Target, a DUF4031 domain-containing protein from Actinomycetota: MSVYVDQLIDYGETARKRRLPDTRWCHLTADTRQELHRFAARIGLRRTWFQDPVVSGKPWPAKPGSPHARMWHYDLTPGKRAAAIRAGAIEITNTEMSAVMNKEGR

Starting nanobody, numbered sequentially along the chain: QVQLVESGGGLVQPGGSLRLSCAASGFTFSDSYFYWVRQAPGKGPEWLSHMDDDGSDIKYTDSVKGRFTISRDNAKNTLYLQMNSLKPDDTAVYYCVALPLSYGPTYYWGQGTQVTVSS

A model of the two together, with the target as the first chain:
Amino acid sequence: MSVYVDQLIDYGETARKRRLPDTRWCHLTADTRQELHRFAARIGLRRTWFQDPVVSGKPWPAKPGSPHARMWHYDLTPGKRAAAIRAGAIEITNTEMSAVMNKEGR
Amino acid sequence: QVQLVESGGGLVQPGGSLRLSCAASGFTFSDSYFYWVRQAPGKGPEWLSHMDDDGSDIKYTDSVKGRFTISRDNAKNTLYLQMNSLKPDDTAVYYCVALPLSYGPTYYWGQGTQVTVSS
Repeated sequence: MSVYVDQLIDYGETARKRRLPDTRWCHLTADTRQELHRFAARIGLRRTWFQDPVVSGKPWPAKPGSPHARMWHYDLTPGKRAAAIRAGAIEITNTEMSAVMNKEGR
Repeated sequence: QVQLVESGGGLVQPGGSLRLSCAASGFTFSDSYFYWVRQAPGKGPEWLSHMDDDGSDIKYTDSVKGRFTISRDNAKNTLYLQMNSLKPDDTAVYYCVALPLSYGPTYYWGQGTQVTVSS
């Protein structure tokens, strides 16, 4: 079982950061959805925060089987990122996150 | 470092046209999804249009369909939004947004360009 977090991105330099409650975010994913949901619950994430591009992708749902469709994840604040790392998530780069998400069968 | 720089905004009368440009660098432009998003004063972001990596899947929200056209030039690393038949309700800051497929599920935003439609 492997769970991954990528690097924090500071959206404070975008024009819409004035509307966000936190300017820094990263992603949490896992090798399987079941592993991801179980891990997310352990670190206090609500299931309704799950981002599934095929089901409720904003603004348009991803086509099943596309690269975007495989990018399901939770968004993490810096505090939740630290909690994920303490709970055993593997820190990876954004490029390595893409490689995890491009694995066939996701 | 990913950069997206919008240009081409300005003041235009109702019924007029503008073409927005988004110059991109720091990622593989041709292997990326793109979006145009606008934000009017006091409103949340409105996602207007989408183009996938090879241009085979193009979407528009109903409010701009038939008036706005998304396009890109991979040789110039530039995304465009042609805006015709502009209305006062189109007044907003317009943002270019990229999802580079090699960088995971990270959306990158430009600084925005102001479009004002007023008589």

All structures and changes in binding reported here are computed, not measured.

## Trial 1: G104R+P105G

In the binder's CDR3, G104 grazes target M71, N94 and S98. P105 packs against target H27, M71, H73 and M101 and hydrogen-bonds to H27 through its backbone. Predicted engagement of the target by the variant wanes sharply, and no reliable pose emerges. Losing proline's rigid ring and adding bulk beside it could each unsettle the loop.

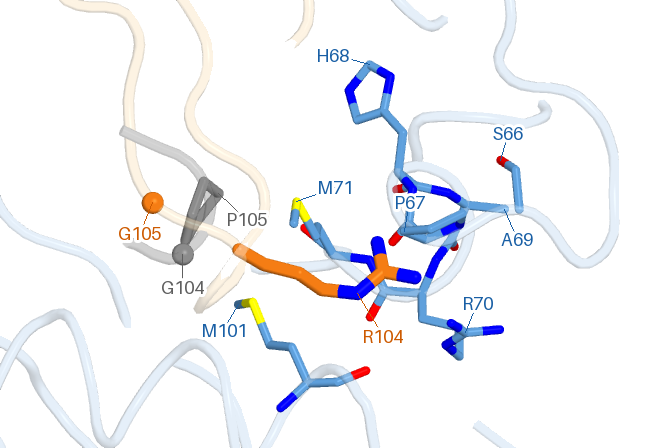
G104R+P105G, overlaid on the earlier pose, near target S66 to M71 and M101, with old side chains gray, new ones orange and target residues blue. Here and below, any dashes link polar atoms that lie close in one sampled model; the text goes by what most predictions agree on, which may be fewer bonds.

## Trial 2: L101I+Y108S

CDR3 residue L101 rests on target P67 and makes a backbone hydrogen bond to S98, while binder Y108 brushes target I9 and N94. The mutant's predicted binding is diminished, and its placement is uncertain. Isoleucine branches closer to the backbone than leucine and may fit less well, although the lost aromatic ring could also matter.

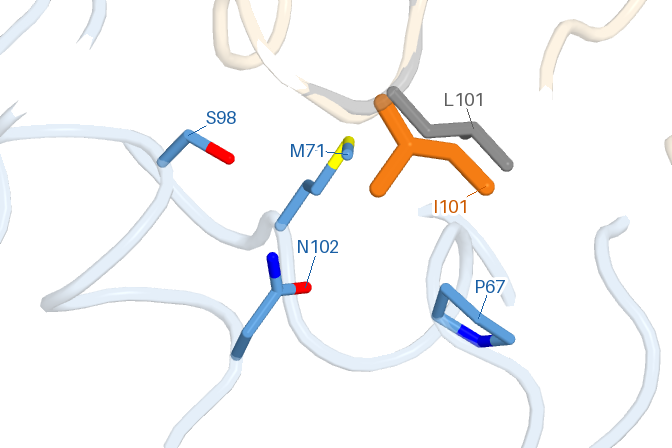
L101I near target P67, M71, S98 and N102.

## Trial 3: Y35N+Y108D

Y35 in CDR1 lies against target P59, and Y108 in CDR3 has only marginal contact. The variant's predicted grip is far looser than before. With no dependable pose, the loss cannot be traced to a contact or to either swap.

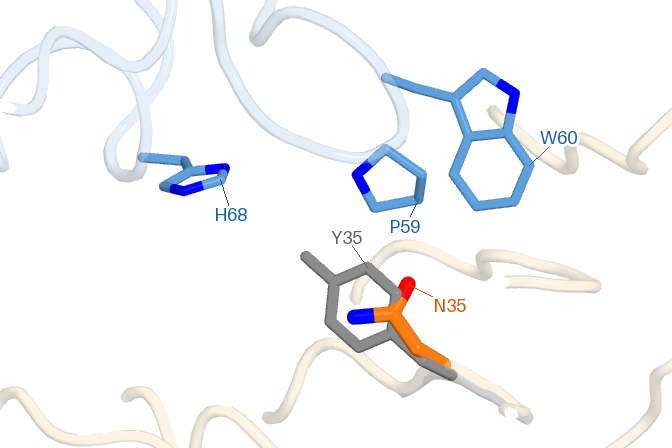
Y35N, overlaid on the earlier pose, near target P59, W60 and H68.

## Trial 4: Y35N+Y103A

The swap at Y35, which contacts target P59, is now paired with one at CDR3 residue Y103, which skims target N94 and S98. Compared with the parent sequence, this binder shows a predicted loss of affinity. Its pose is unresolved. Y35N is common to this loss and the preceding one, but each also removes a second tyrosine.

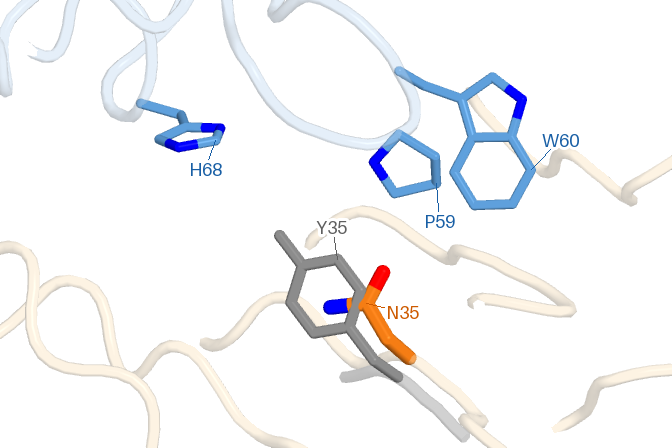
Y35N near target P59, W60 and H68.

## Trial 5: L101I+G104T

Both swaps fall in CDR3, where L101 contacts target P67 and S98, and G104 lies close to target N94 and S98. The variant is predicted to underperform the parent sequence and has no trustworthy pose. Both new side chains are beta-branched, which may restrict the backbone shapes this loop needs.

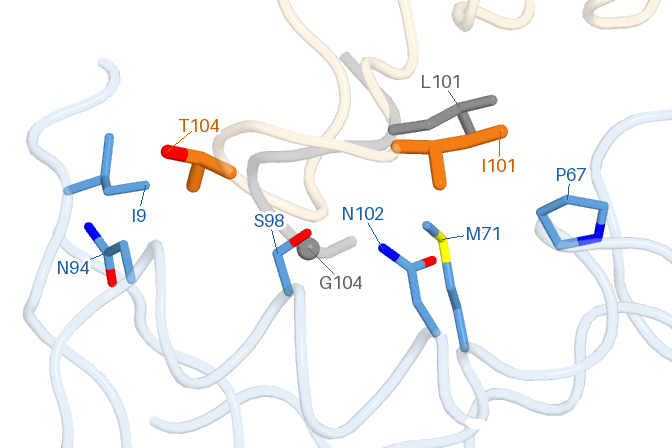
L101I+G104T near target I9, P67, M71, N94, S98 and N102.

## Trial 6: S102D+Y103R

CDR3 residues S102 and Y103 lightly touch target N94 and S98, with S102 also reaching T95. Incorporating the pair is predicted to boost affinity greatly, and the variant becomes the parent sequence.

D102 stays in light contact, while R103 and the unchanged G104 gain backbone hydrogen bonds to target S98. The benefit therefore seems to come from better seating of the loop against this helix, as no new charge pairing with the target appears. Neither swap can be credited alone.

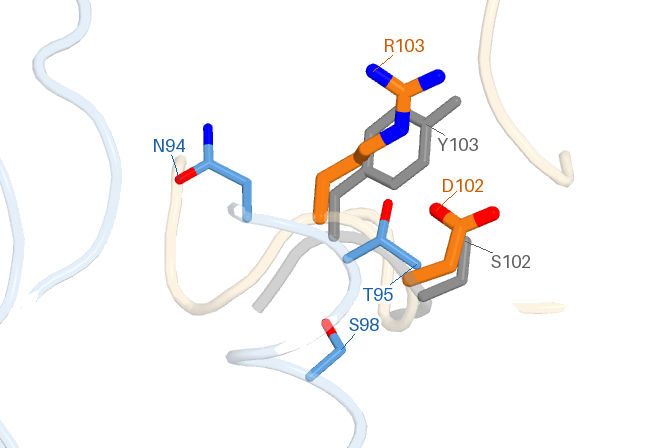
S102D+Y103R near target N94, T95 and S98.

## Trial 7: Y33F+T106L

Y33 in CDR1 packs against target H68, and T106 in CDR3 against target I9. Modelled engagement falls steeply, leaving no credible pose. Both swaps remove a hydroxyl and leucine adds bulk, so lost polarity and crowding are both possible causes.

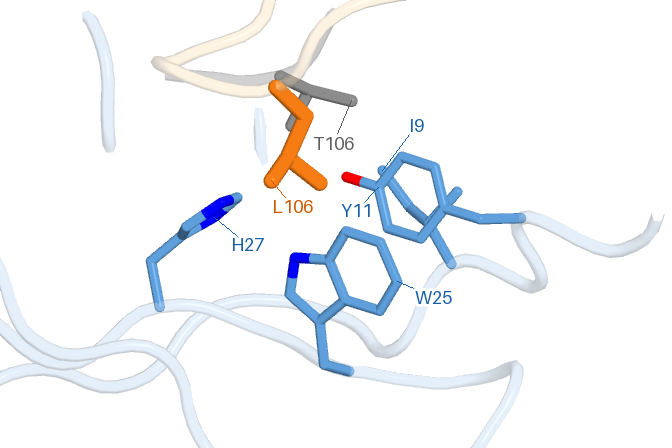
T106L, overlaid on the earlier pose, near target I9, Y11, W25 and H27.

## Trial 8: H50L+G104Q

H50 in CDR2 sits against target W60. The backbone of binder G104 hydrogen-bonds to target S98 and to the backbone of N94. Predicted binding of the mutant is diminished.

L50 still meets W60. Q104 keeps the N94 backbone bond, adds hydrogen bonds to target D6, Q7 and N94, and packs among residues including I9, H27 and M97. Binder Y33 and L101 also gain hydrogen bonds. However, binder R103 and Q104 lack the backbone bonds to S98, and P105 leaves target H73. The added contacts may not repay the disturbed loop seating, though H50L could contribute too.

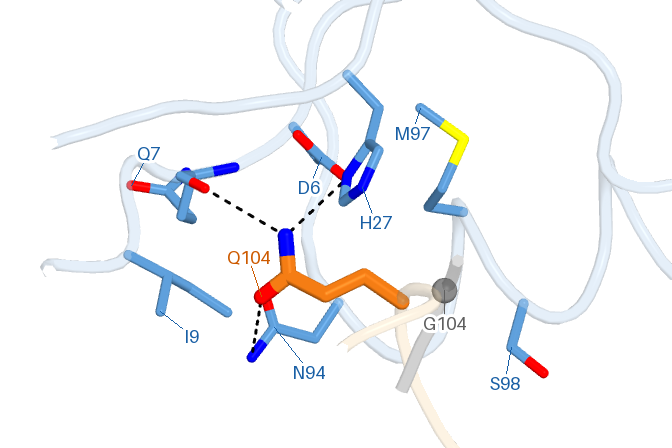
G104Q near target D6, Q7, I9, H27, N94, M97 and S98.

## Trial 9: Y35G+K59R

Binder Y35 packs against target P59, and K59 in CDR2 against target W60. The variant's computed grip is tighter than before, and it becomes the parent sequence.

The pose shifts, with G35 only grazing target W60 and R59 grazing K63. Binder W47 and V97 now pack against W60, and L99 takes over from L101 against target M71. Removing the tyrosine may let the target's tryptophan settle onto other nonpolar residues, but the swaps are not tested separately.

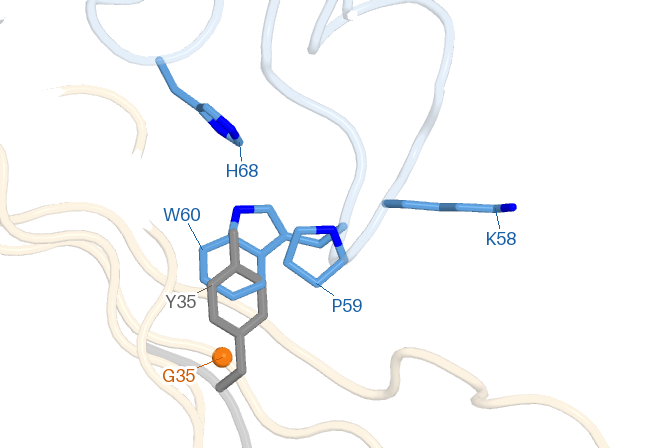
Y35G near target K58, P59, W60 and H68.

## Trial 10: Y33D+G35W

In CDR1, Y33 leans on target H68 and G35 scarcely reaches target W60. Relative to the parent sequence, the variant shows a large predicted loss of affinity.

In a shifted pose, W35 packs against H68, which D33 only brushes. Binder R59 gains packing on target W60 and L101 on M71, while V97 loses W60 and Y107 loses P59. Aspartate probably cannot replace the broad ring of Y33, although the tryptophan's part is not isolated.

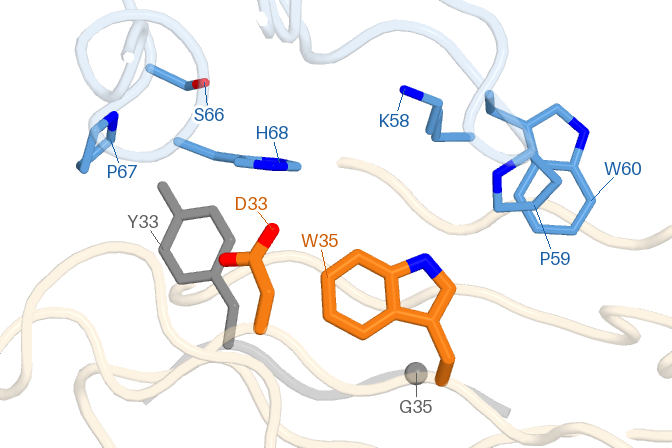
Y33D+G35W near target K58, P59, W60, S66, P67 and H68.

## Trial 11: Y33D+D57T

Binder Y33, the partner of target H68, is swapped along with D57 in CDR2, which skims target K63. The variant is predicted to fall far short of the parent sequence.

T57 remains peripheral, and D33 makes only faint contact with target W60 and H68. Binder L99 loses target M71, although Y107 gains contacts with K58 and W60. Two large losses sharing Y33D suggest that packing against H68 from this position matters.

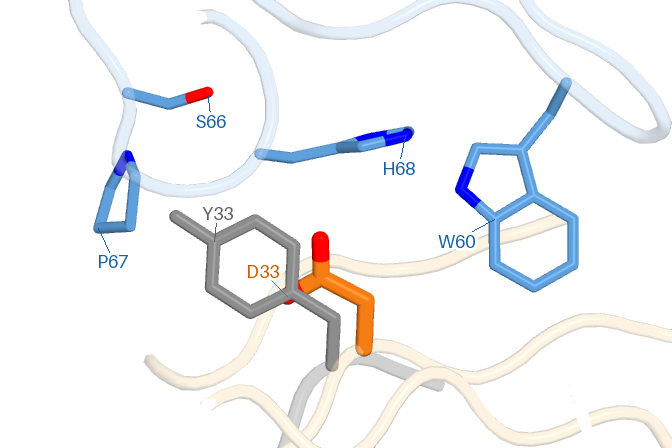
Y33D near target W60, S66, P67 and H68.

## Trial 12: D57T+L101V

Binder D57 lies at the edge of the interface by target K63, and L101 makes a backbone hydrogen bond to target S98. Incorporating these swaps is expected to reduce affinity severely.

T57 still grazes K63, and V101 keeps the bond and packs against target P67, but the pose moves. Despite new contacts from binder D53, S56 and R59, V97 loses target W60, and Y107 loses both P59 and its hydrogen bond to H68. The shorter, beta-branched valine may reposition CDR3, though D57T cannot be excluded.

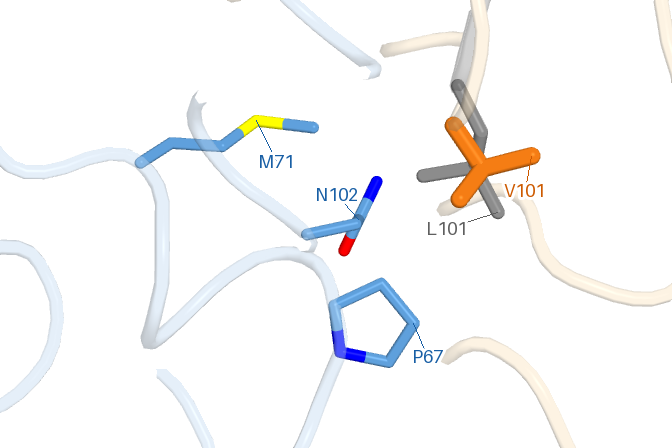
L101V near target P67, M71 and N102.

## Trial 13: V97D+L101M

At the base of CDR3, V97 packs against target W60, while further along L101 bonds to target S98. Predicted engagement wanes drastically, and the binder cannot be placed reliably. Burying a carboxylate against tryptophan is likely to be costly, and flexible methionine may support the loop less well than leucine.

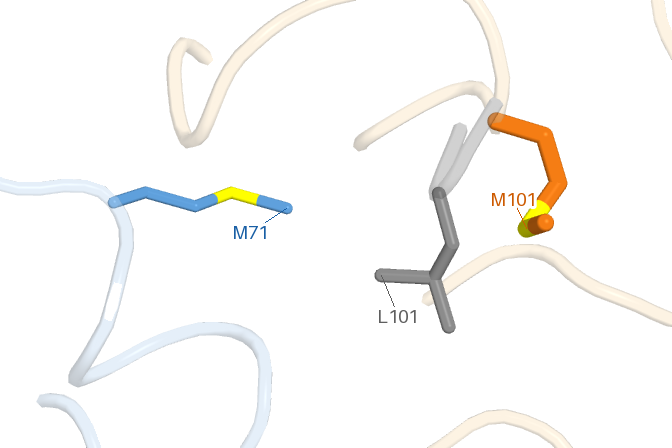
L101M, overlaid on the earlier pose, near target M71.

## Trial 14: D102A+G104K

In the current pose, binder D102 makes a backbone hydrogen bond to target T95, and G104 makes them to N94 and S98. The mutant's modelled binding is greatly diminished, with no convincing pose. Lysine may crowd the close approach to the helix, and removing the aspartate may also affect the loop's shape.

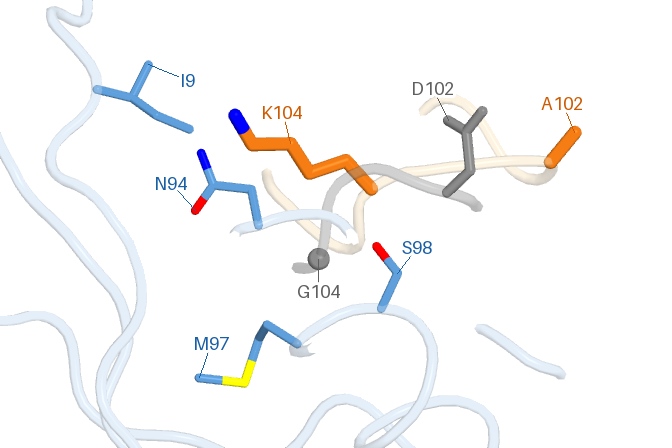
D102A+G104K near target I9, N94, M97 and S98.

## Trial 15: Y33R+G104A

These swaps replace the binder ring that meets target H68 and the glycine bonded to target N94 and S98. The predicted grip is much looser than before, and the pose is undetermined. Arginine may substitute poorly for tyrosine, and even a methyl group at 104 could restrict a backbone that relies on glycine's freedom.

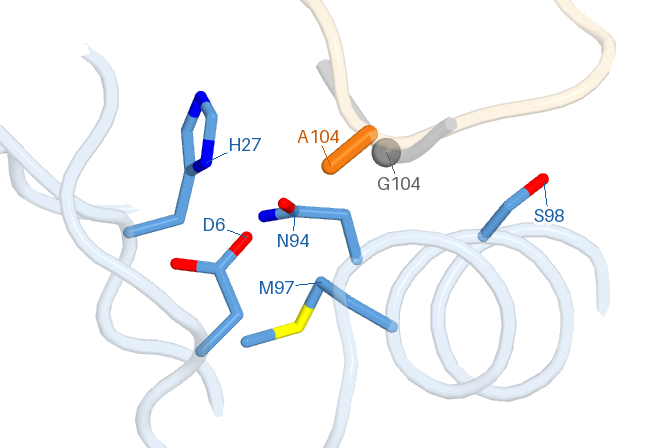
G104A near target D6, H27, N94, M97 and S98.

## Trial 16: F34W+G35W

CDR1 residues F34 and G35 both have only glancing contact with target W60. Against the parent sequence, the variant shows a predicted gain in affinity, and it is carried forward.

W35 packs against both target W60 and H68, whereas W34 has no persistent target contact. Binder W47 moves from W60 to target K58 and R59 gains W60, while V97 loses W60 and Y107 loses P59. The large indole plausibly bridges the two target rings, though W34 may help indirectly. G35W also appears in the large loss of trial 10, so its value may depend on keeping Y33 or adding W34.

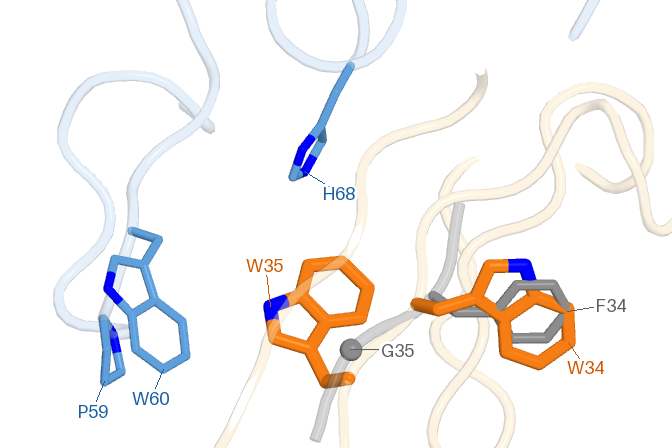
F34W+G35W near target P59, W60 and H68.

## Trial 17: R59S+T106S

R59 in CDR2 lies against target W60, and T106 in CDR3 against target I9 and Y11. The variant is predicted to roughly match the parent sequence, which is retained. S59 still packs against W60, while S106 only skims I9, Y11 and H27. Neither arginine's charge nor threonine's methyl appears essential, although opposing effects could cancel.

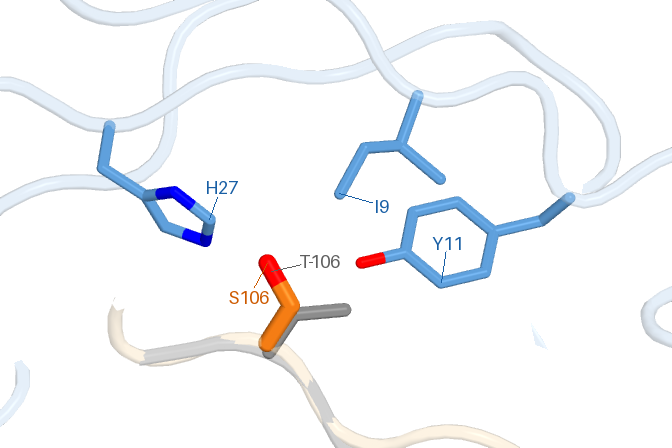
T106S near target I9, Y11 and H27.

## Final design and target preferences

The best design, from trial 16, carries F34W+Y35W+K59R+S102D+Y103R. It has a confidently modelled interface and is predicted to bind far better than the starting nanobody.

Final sequence: QVQLVESGGGLVQPGGSLRLSCAASGFTFSDSYWWWVRQAPGKGPEWLSHMDDDGSDIRYTDSVKGRFTISRDNAKNTLYLQMNSLKPDDTAVYYCVALPLDRGPTYYWGQGTQVTVSS

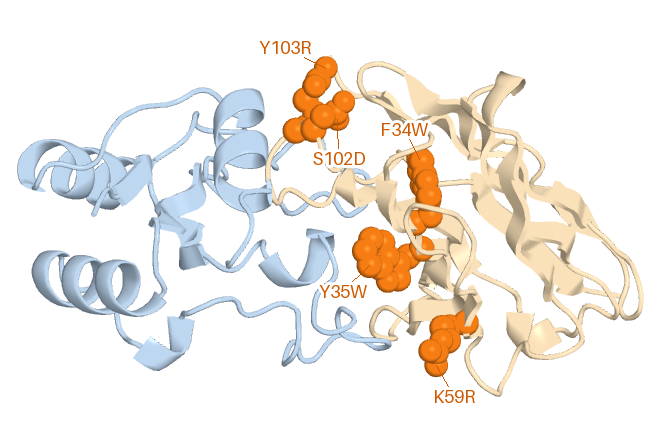
The whole final complex, with the target pale blue, the binder pale orange and side chains that differ from the start shown as orange spheres.

The predictions favor a CDR3 whose backbone lies close against target N94 and S98, with D102 and R103 together and glycine at 104. They also favor keeping binder L101 against target P67, and P105 against H27, M71, H73 and M101. At 106, beside target I9 and Y11, a small hydroxyl-bearing residue appears sufficient.

Around target W60 and H68, they favor aromatic and nonpolar packing from binder Y33, W35 (introduced with W34), H50 and L99, with Y107 hydrogen-bonding to H68 and framework W47 covering K58 and P59. Binder position 59 appears more tolerant.

The changes to avoid are any side chain at 104, replacement of Y33, L101, P105 or Y108, asparagine at 35 and a charge at 97. Each comes from paired swaps, so the warnings are firmest at 33, 101 and 104, where several different replacements all accompany weaker predicted binding.